# Antibody Fv variants against a Methanosarcinaceae metal-binding protein

Target, a metal-binding protein from Methanosarcinaceae (residues unprefixed): MHKDELIQLHTLMAQIKRYLEDQGVEHDFEDYNSLSISPVHIHRSKAEHKHAIFILGNHLASIISEDEISSVSRTSIRMQEFAERSGNGVSHSN

Starting Fv (heavy chain H:, light chain L:, each numbered sequentially): VH: EVQLLESGGGLVQPGGSLRLSCAASGFTISGFRLSWVRQAPGKGLELVSDISSEKYGSATYYSDSVKDRFTISRDDSKNTLYLQMNSLRAEDTAVYYCTVRLLMRGFYWGQGTLVTVSS VL: DIQLTQSPSSLSASVGDRVTITCRASQSLSGKSSKRLHWYQQKPGKAPKLLIYRASVLKSGVPSRFSGSGSGTDFTLTISSLQPEDFATYYCQHNEGSYLTFGGGTKVEIK

In silico complex, binder last:
Amino acid sequence: MHKDELIQLHTLMAQIKRYLEDQGVEHDFEDYNSLSISPVHIHRSKAEHKHAIFILGNHLASIISEDEISSVSRTSIRMQEFAERSGNGVSHSN
Amino acid sequence: EVQLLESGGGLVQPGGSLRLSCAASGFTISGFRLSWVRQAPGKGLELVSDISSEKYGSATYYSDSVKDRFTISRDDSKNTLYLQMNSLRAEDTAVYYCTVRLLMRGFYWGQGTLVTVSS
Amino acid sequence: DIQLTQSPSSLSASVGDRVTITCRASQSLSGKSSKRLHWYQQKPGKAPKLLIYRASVLKSGVPSRFSGSGSGTDFTLTISSLQPEDFATYYCQHNEGSYLTFGGGTKVEIK
Repeated sequence: MHKDELIQLHTLMAQIKRYLEDQGVEHDFEDYNSLSISPVHIHRSKAEHKHAIFILGNHLASIISEDEISSVSRTSIRMQEFAERSGNGVSHSN
Repeated sequence: EVQLLESGGGLVQPGGSLRLSCAASGFTISGFRLSWVRQAPGKGLELVSDISSEKYGSATYYSDSVKDRFTISRDDSKNTLYLQMNSLRAEDTAVYYCTVRLLMRGFYWGQGTLVTVSS
Repeated sequence: DIQLTQSPSSLSASVGDRVTITCRASQSLSGKSSKRLHWYQQKPGKAPKLLIYRASVLKSGVPSRFSGSGSGTDFTLTISSLQPEDFATYYCQHNEGSYLTFGGGTKVEIK
């Protein structure tokens, strides 16, 4: 995945994080916040943006799992979502 | 068929003890913040105690009215929340509800178990 | 701590009436904290039933005659046209971390 595509993905995930916070979700994003990186930091490395995206992705999946009590549906969707996101989001430019 | 089922209520004398259980079925309690909420007959709802998930250290909170007398605990392997109630008083008479906090969709409630403290 | 004051404590109404119940927070809630306010219906001998979460979002399966609004200190639950099954006690509730605070309740009775 090209760096500009990673930054676009990082932007979308940061917007989703902000939306959830604005809806009153009480969730600890400290391990993302402590990275001190946002999508506007275009000078930061491709690897740093990718790491931030992974951290955000884990938090978003955790929020989904902590908002539903249907164990069968939640578990299956969460596992498939991680597998698909990992495969779809990793496209290395050489 | 998601269910929270409270048990262990009953009649007890002042100064006695009871242990309430809340058995969850149809989902796993791991990852959820859980609470006990009570309602005295003809009265409103009152938080008794709250416990965070294991990943947040299973941190506990108690209302002032029950602090040092009640102990909340969870056993995620048995899918069960507990409330140990000691030194019971007449004012502890209530229906006790188990609740699960959902991050965006509010709270899910059990059916309640009645505790009566009287001579 | 946040205290919630509901008004009125009780009311009598007829089928078809518009009913408005208020919940007032002791302090102004931030924009995010205003989203941690919920409304419940409770009938005698039953557990509270969630109607509205995040101040204004109708829970799935709840009739559209119910609505919630508000921010800061003042929140309202409105029933646009009261039905026979709506005679119950209504509670507002706020959560912030480990703190769960409930309003005193509003009993809606048949006139």

All structures and outcomes are computational predictions, untested by experiment.

Trial 1. The H:F32Y/L:R36T/L:R54S variant is predicted to bind far less strongly than the incumbent, the starting Fv. In the incumbent, H:Phe32 of CDR-H1 lies against Glu66, Glu68 and Ile69, while L:Arg36 hydrogen-bonds to the Gly24 backbone and L:Arg54 to Gln23. The variant has no reliable placement, and the three effects cannot be separated.

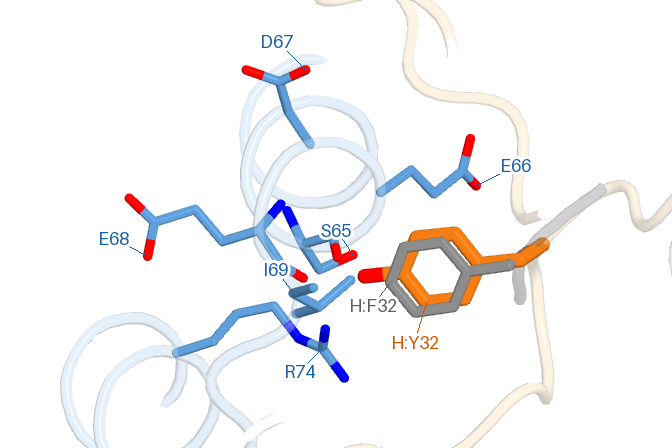
H:F32Y overlaid on the incumbent's pose near Glu66 and Ile69, with the old side chain gray, the new orange and target residues blue. The close-ups each come from a single predicted structure, whose polar contacts are dashed; the text follows the consensus of the predictions, so the two can differ.

Trial 2. H:L102I/H:L103Q/L:R36N is computed to give a much poorer binder. The two CDR-H3 leucines touch Asp67 and the Val25/Ile63/Glu66 patch, respectively. Glutamine brings a polar group to that partly hydrophobic patch, and asparagine shortens the reach toward Gly24. Either might contribute, but the new contacts are unresolved.

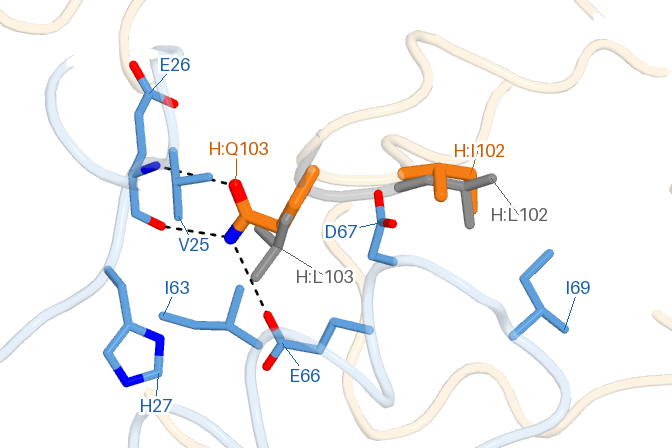
H:L103Q and H:L102I near Val25, Ile63 and Asp67.

Trial 3. Against the incumbent, H:V100I/H:L102R/H:R105W ranks far lower for predicted binding. H:Val100 has no steady target contact and H:Leu102 rests on Asp67, while H:Arg105 forms salt bridges with Asp67 and Glu68. Neutral tryptophan cannot supply these, a plausible reason why no dependable complex emerges.

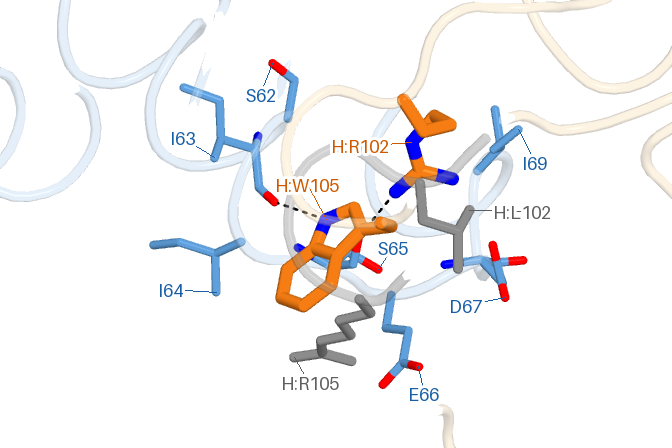
H:R105W and H:L102R near Glu66, Asp67 and Ile69.

Trial 4. Next to the incumbent, H:Y56F/L:R54H/L:G97N is expected to bind much worse. The edits remove a hydroxyl beside Asp28, shorten the partner of Gln23, and add a side chain where the CDR-L3 backbone hydrogen-bonds to Glu26. With the variant's orientation uncertain, no single cause stands out.

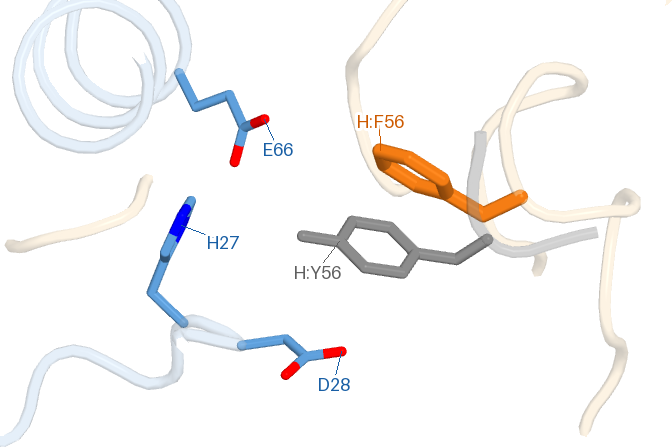
H:Y56F overlaid on the incumbent's pose near His27 and Asp28.

Trial 5. In the modelled complex, H:F27P/H:V100A/L:G97S binds far less favorably, without a convincing pose. Proline removes the H:Phe27 ring from Ile69 and constrains CDR-H1. Alanine shrinks a residue outside the interface, and serine may disturb the L:Gly97 backbone facing Glu26.

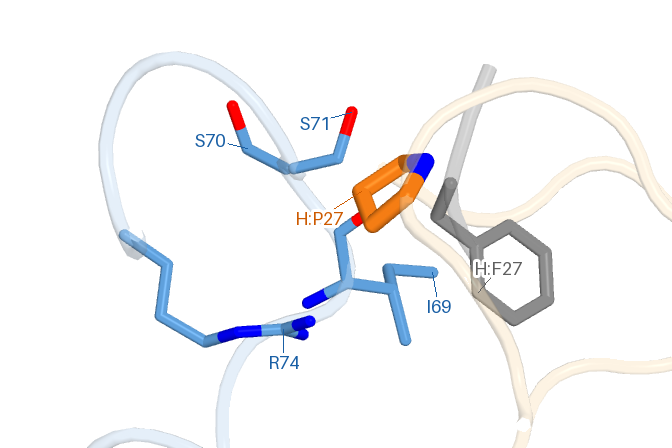
H:F27P overlaid on the incumbent's pose near Ile69 and Ser70.

Trial 6. H:G26D/H:F32E/L:R54P seems, by prediction, to bind much less strongly. H:Gly26 only grazes Ile69, but glutamate replaces the H:Phe32 ring beside Glu66 and Glu68, and proline cannot donate a hydrogen bond to Gln23. Charge repulsion and the missing bond could both explain the poorly defined complex.

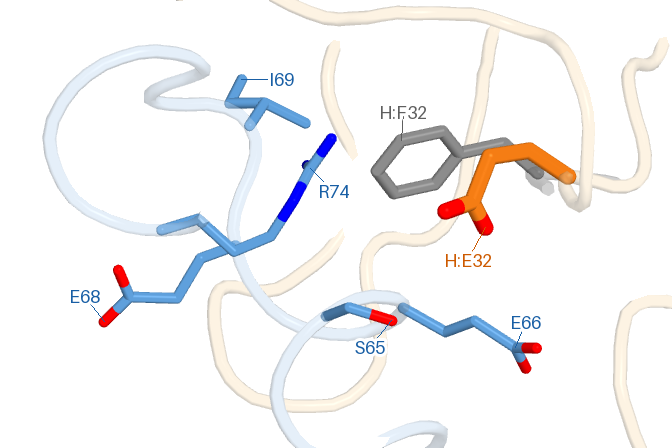
H:F32E overlaid on the incumbent's pose near Glu66, Glu68 and Ile69.

Trial 7. H:L103A is predicted to give a better binder and becomes the incumbent. Alanine gives up leucine's contacts with Val25 and Ile63, rests against Glu66 and Asp67, and keeps the backbone hydrogen bonds to both. The H:Lys55 salt bridge to Glu66 also disappears. The contacts do not readily explain the gain, but suggest that the backbone matters more here than hydrophobic bulk.

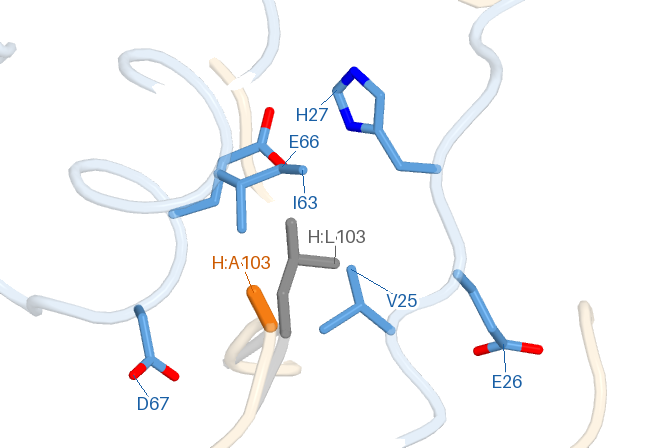
H:L103A near Val25, Ile63, Glu66 and Asp67.

Trial 8. H:G31D/H:L102R/L:K32R ranks far below the incumbent for computed binding. The original residues lie near Glu66, on Ile69 and against Glu21, respectively. No trustworthy pose is obtained, and these modest contacts do not explain so large a drop.

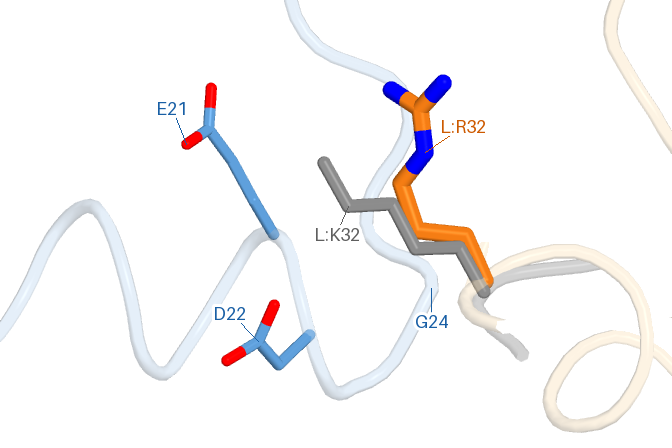
L:K32R overlaid on the incumbent's pose near Glu21 and Asp22.

Trial 9. H:F27K/H:K55R/H:R101L is expected to bind far worse than the incumbent. H:Lys55 now only brushes the target, whereas H:Phe27 covers Ile69 and Ser70, and H:Arg101 pairs with Glu26. Losing both an aromatic contact and a salt bridge may be why the variant lacks a clear binding mode.

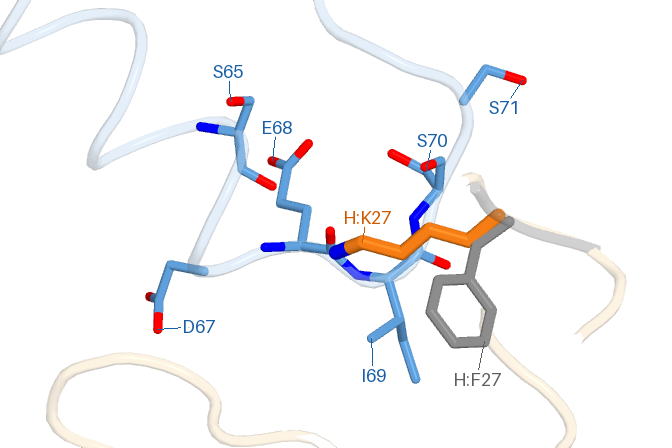
H:F27K overlaid on the incumbent's pose near Ile69 and Ser70.

Trial 10. In the model, H:G31D/H:Y56K/L:K32R binds more favorably and is carried forward. H:Asp31 hydrogen-bonds to Ser65, an interaction glycine lacked. In CDR-H2, H:Lys56 trades tyrosine's contact with Asp28 for a salt bridge to Glu66. In CDR-L1, L:Arg32 forms salt bridges with the helical Glu21 and Asp22, where lysine merely touched Glu21. Better charge pairing probably helps, though no edit is isolated.

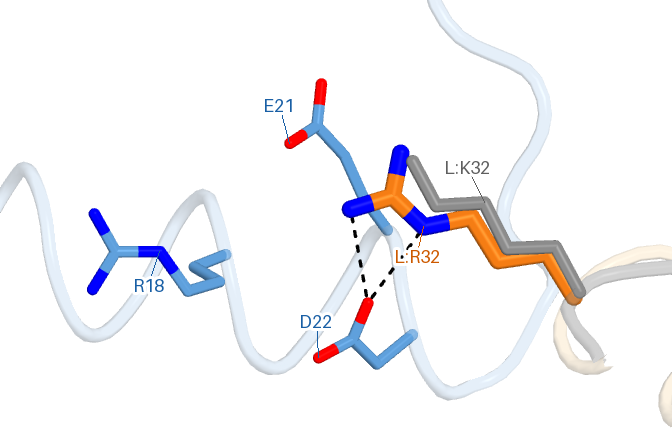
L:K32R near Arg18, Glu21 and Asp22.

Trial 11. H:L102R/H:M104L/L:S98G is predicted to bind more strongly and becomes the incumbent. H:Arg102 keeps leucine's contacts with Asp67 and Ile69 and adds a hydrogen bond to the Asp67 backbone. H:Leu104 leaves Gln23 but retains Leu20, Val25 and its backbone bond to Asp67. L:Gly98, like the serine, has no steady contact. The added bond may contribute. All three edits of trial 8 are now present, so their effect appears to depend on context.

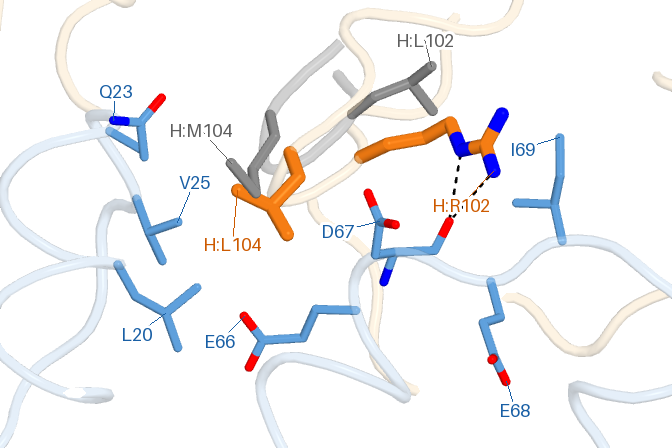
H:M104L and H:L102R near Leu20, Val25, Asp67 and Ile69.

Trial 12. H:D31N/H:L104W/L:G97K is computed to give a far poorer binder, with no settled pose. Asparagine could in principle still hydrogen-bond to Ser65, but tryptophan may crowd Leu20 and Val25. Lysine, despite a charge suited to Glu26, may distort the glycine backbone that binds it.

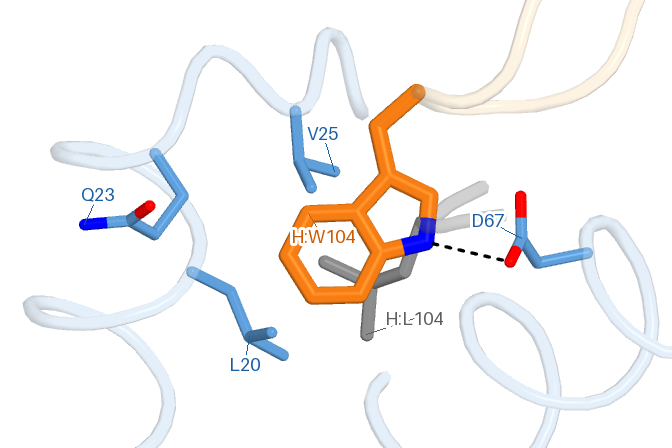
H:L104W near Leu20, Val25 and Asp67.

Trial 13. Against the incumbent, H:G26K/H:L104P/H:Y108K ranks much lower for predicted binding. H:Gly26 is peripheral, while H:Tyr108 lies on Ile69, which lysine suits less well. Proline lacks the backbone NH with which H:Leu104 probably engages Asp67. These are inferences, since the variant's contacts are undetermined.

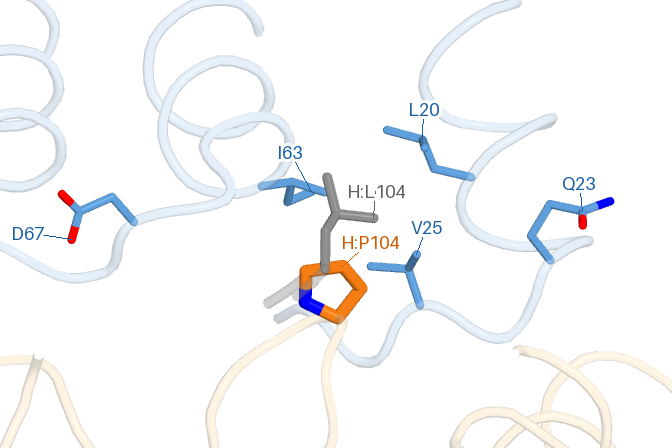
H:L104P near Leu20, Val25 and Asp67.

Trial 14. L:R54L is expected to bind far worse than the incumbent, and cannot be placed reliably. This CDR-L2 arginine lies against Gln23 and hydrogen-bonds to it, which leucine's side chain cannot do. The single edit suggests that a long, positively charged donor matters here, consistent with the losses in variants carrying serine, histidine or proline.

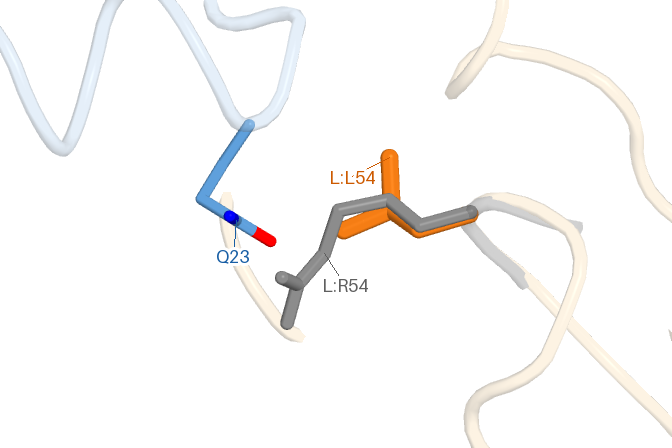
L:R54L overlaid on the incumbent's pose near Gln23.

Trial 15. In the modelled complex, H:F27W/H:R101F/H:Y108L binds much less favorably, with an uncertain orientation. Two aromatic partners of Ile69 change shape, and phenylalanine cannot form the H:Arg101 salt bridge to Glu26. Either disruption might account for the result.

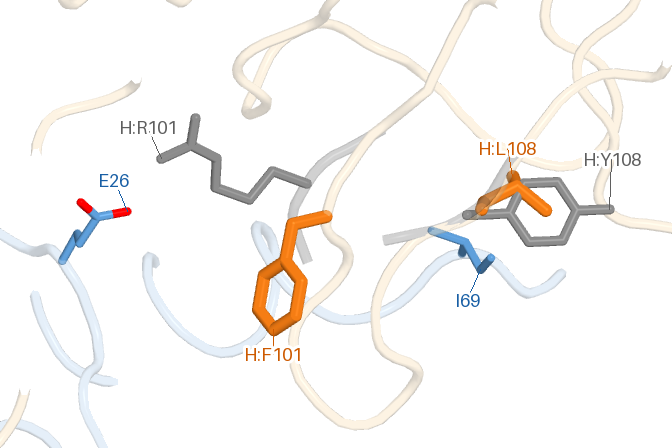
H:R101F and H:Y108L overlaid on the incumbent's pose near Glu26 and Ile69.

The best design comes from trial 11 and carries H:G31D/H:Y56K/H:L102R/H:L103A/H:M104L/L:K32R/L:S98G. It is predicted to bind far better than the starting Fv, with a confidently modelled interface.

Final Fv: VH: EVQLLESGGGLVQPGGSLRLSCAASGFTISDFRLSWVRQAPGKGLELVSDISSEKKGSATYYSDSVKDRFTISRDDSKNTLYLQMNSLRAEDTAVYYCTVRRALRGFYWGQGTLVTVSS VL: DIQLTQSPSSLSASVGDRVTITCRASQSLSGRSSKRLHWYQQKPGKAPKLLIYRASVLKSGVPSRFSGSGSGTDFTLTISSLQPEDFATYYCQHNEGGYLTFGGGTKVEIK

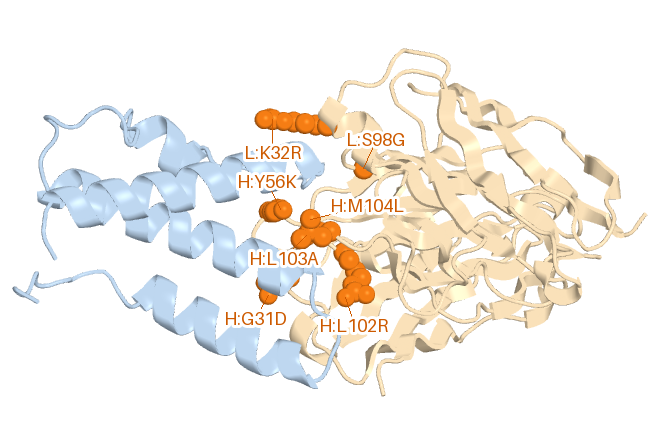
The final complex, with the target pale blue, the binder pale orange and side chains that differ from the start as orange spheres.

The predictions favor a CDR-H3 whose backbone at H:103 to H:105 hydrogen-bonds to Glu66 and Asp67, with a small side chain at H:103 and a medium aliphatic one at H:104 against Leu20 and Val25. They favor positive partners for the acidic surface: L:Arg32 for Glu21 and Asp22, H:Arg101 for Glu26, H:Lys56 for Glu66 and H:Arg105 for Asp67. L:Arg54, L:Arg36, H:Arg102 and H:Asp31 supply hydrogen bonds to Gln23, Gly24, Asp67 and Ser65, respectively, while H:Phe27, H:Phe32 and H:Tyr108 surround Ile69.

The predictions argue against replacing these arginines or aromatic rings, putting tryptophan or proline at H:104, or adding a side chain at L:Gly97. Only H:L103A and L:R54L are tested alone, so the other preferences are less certain.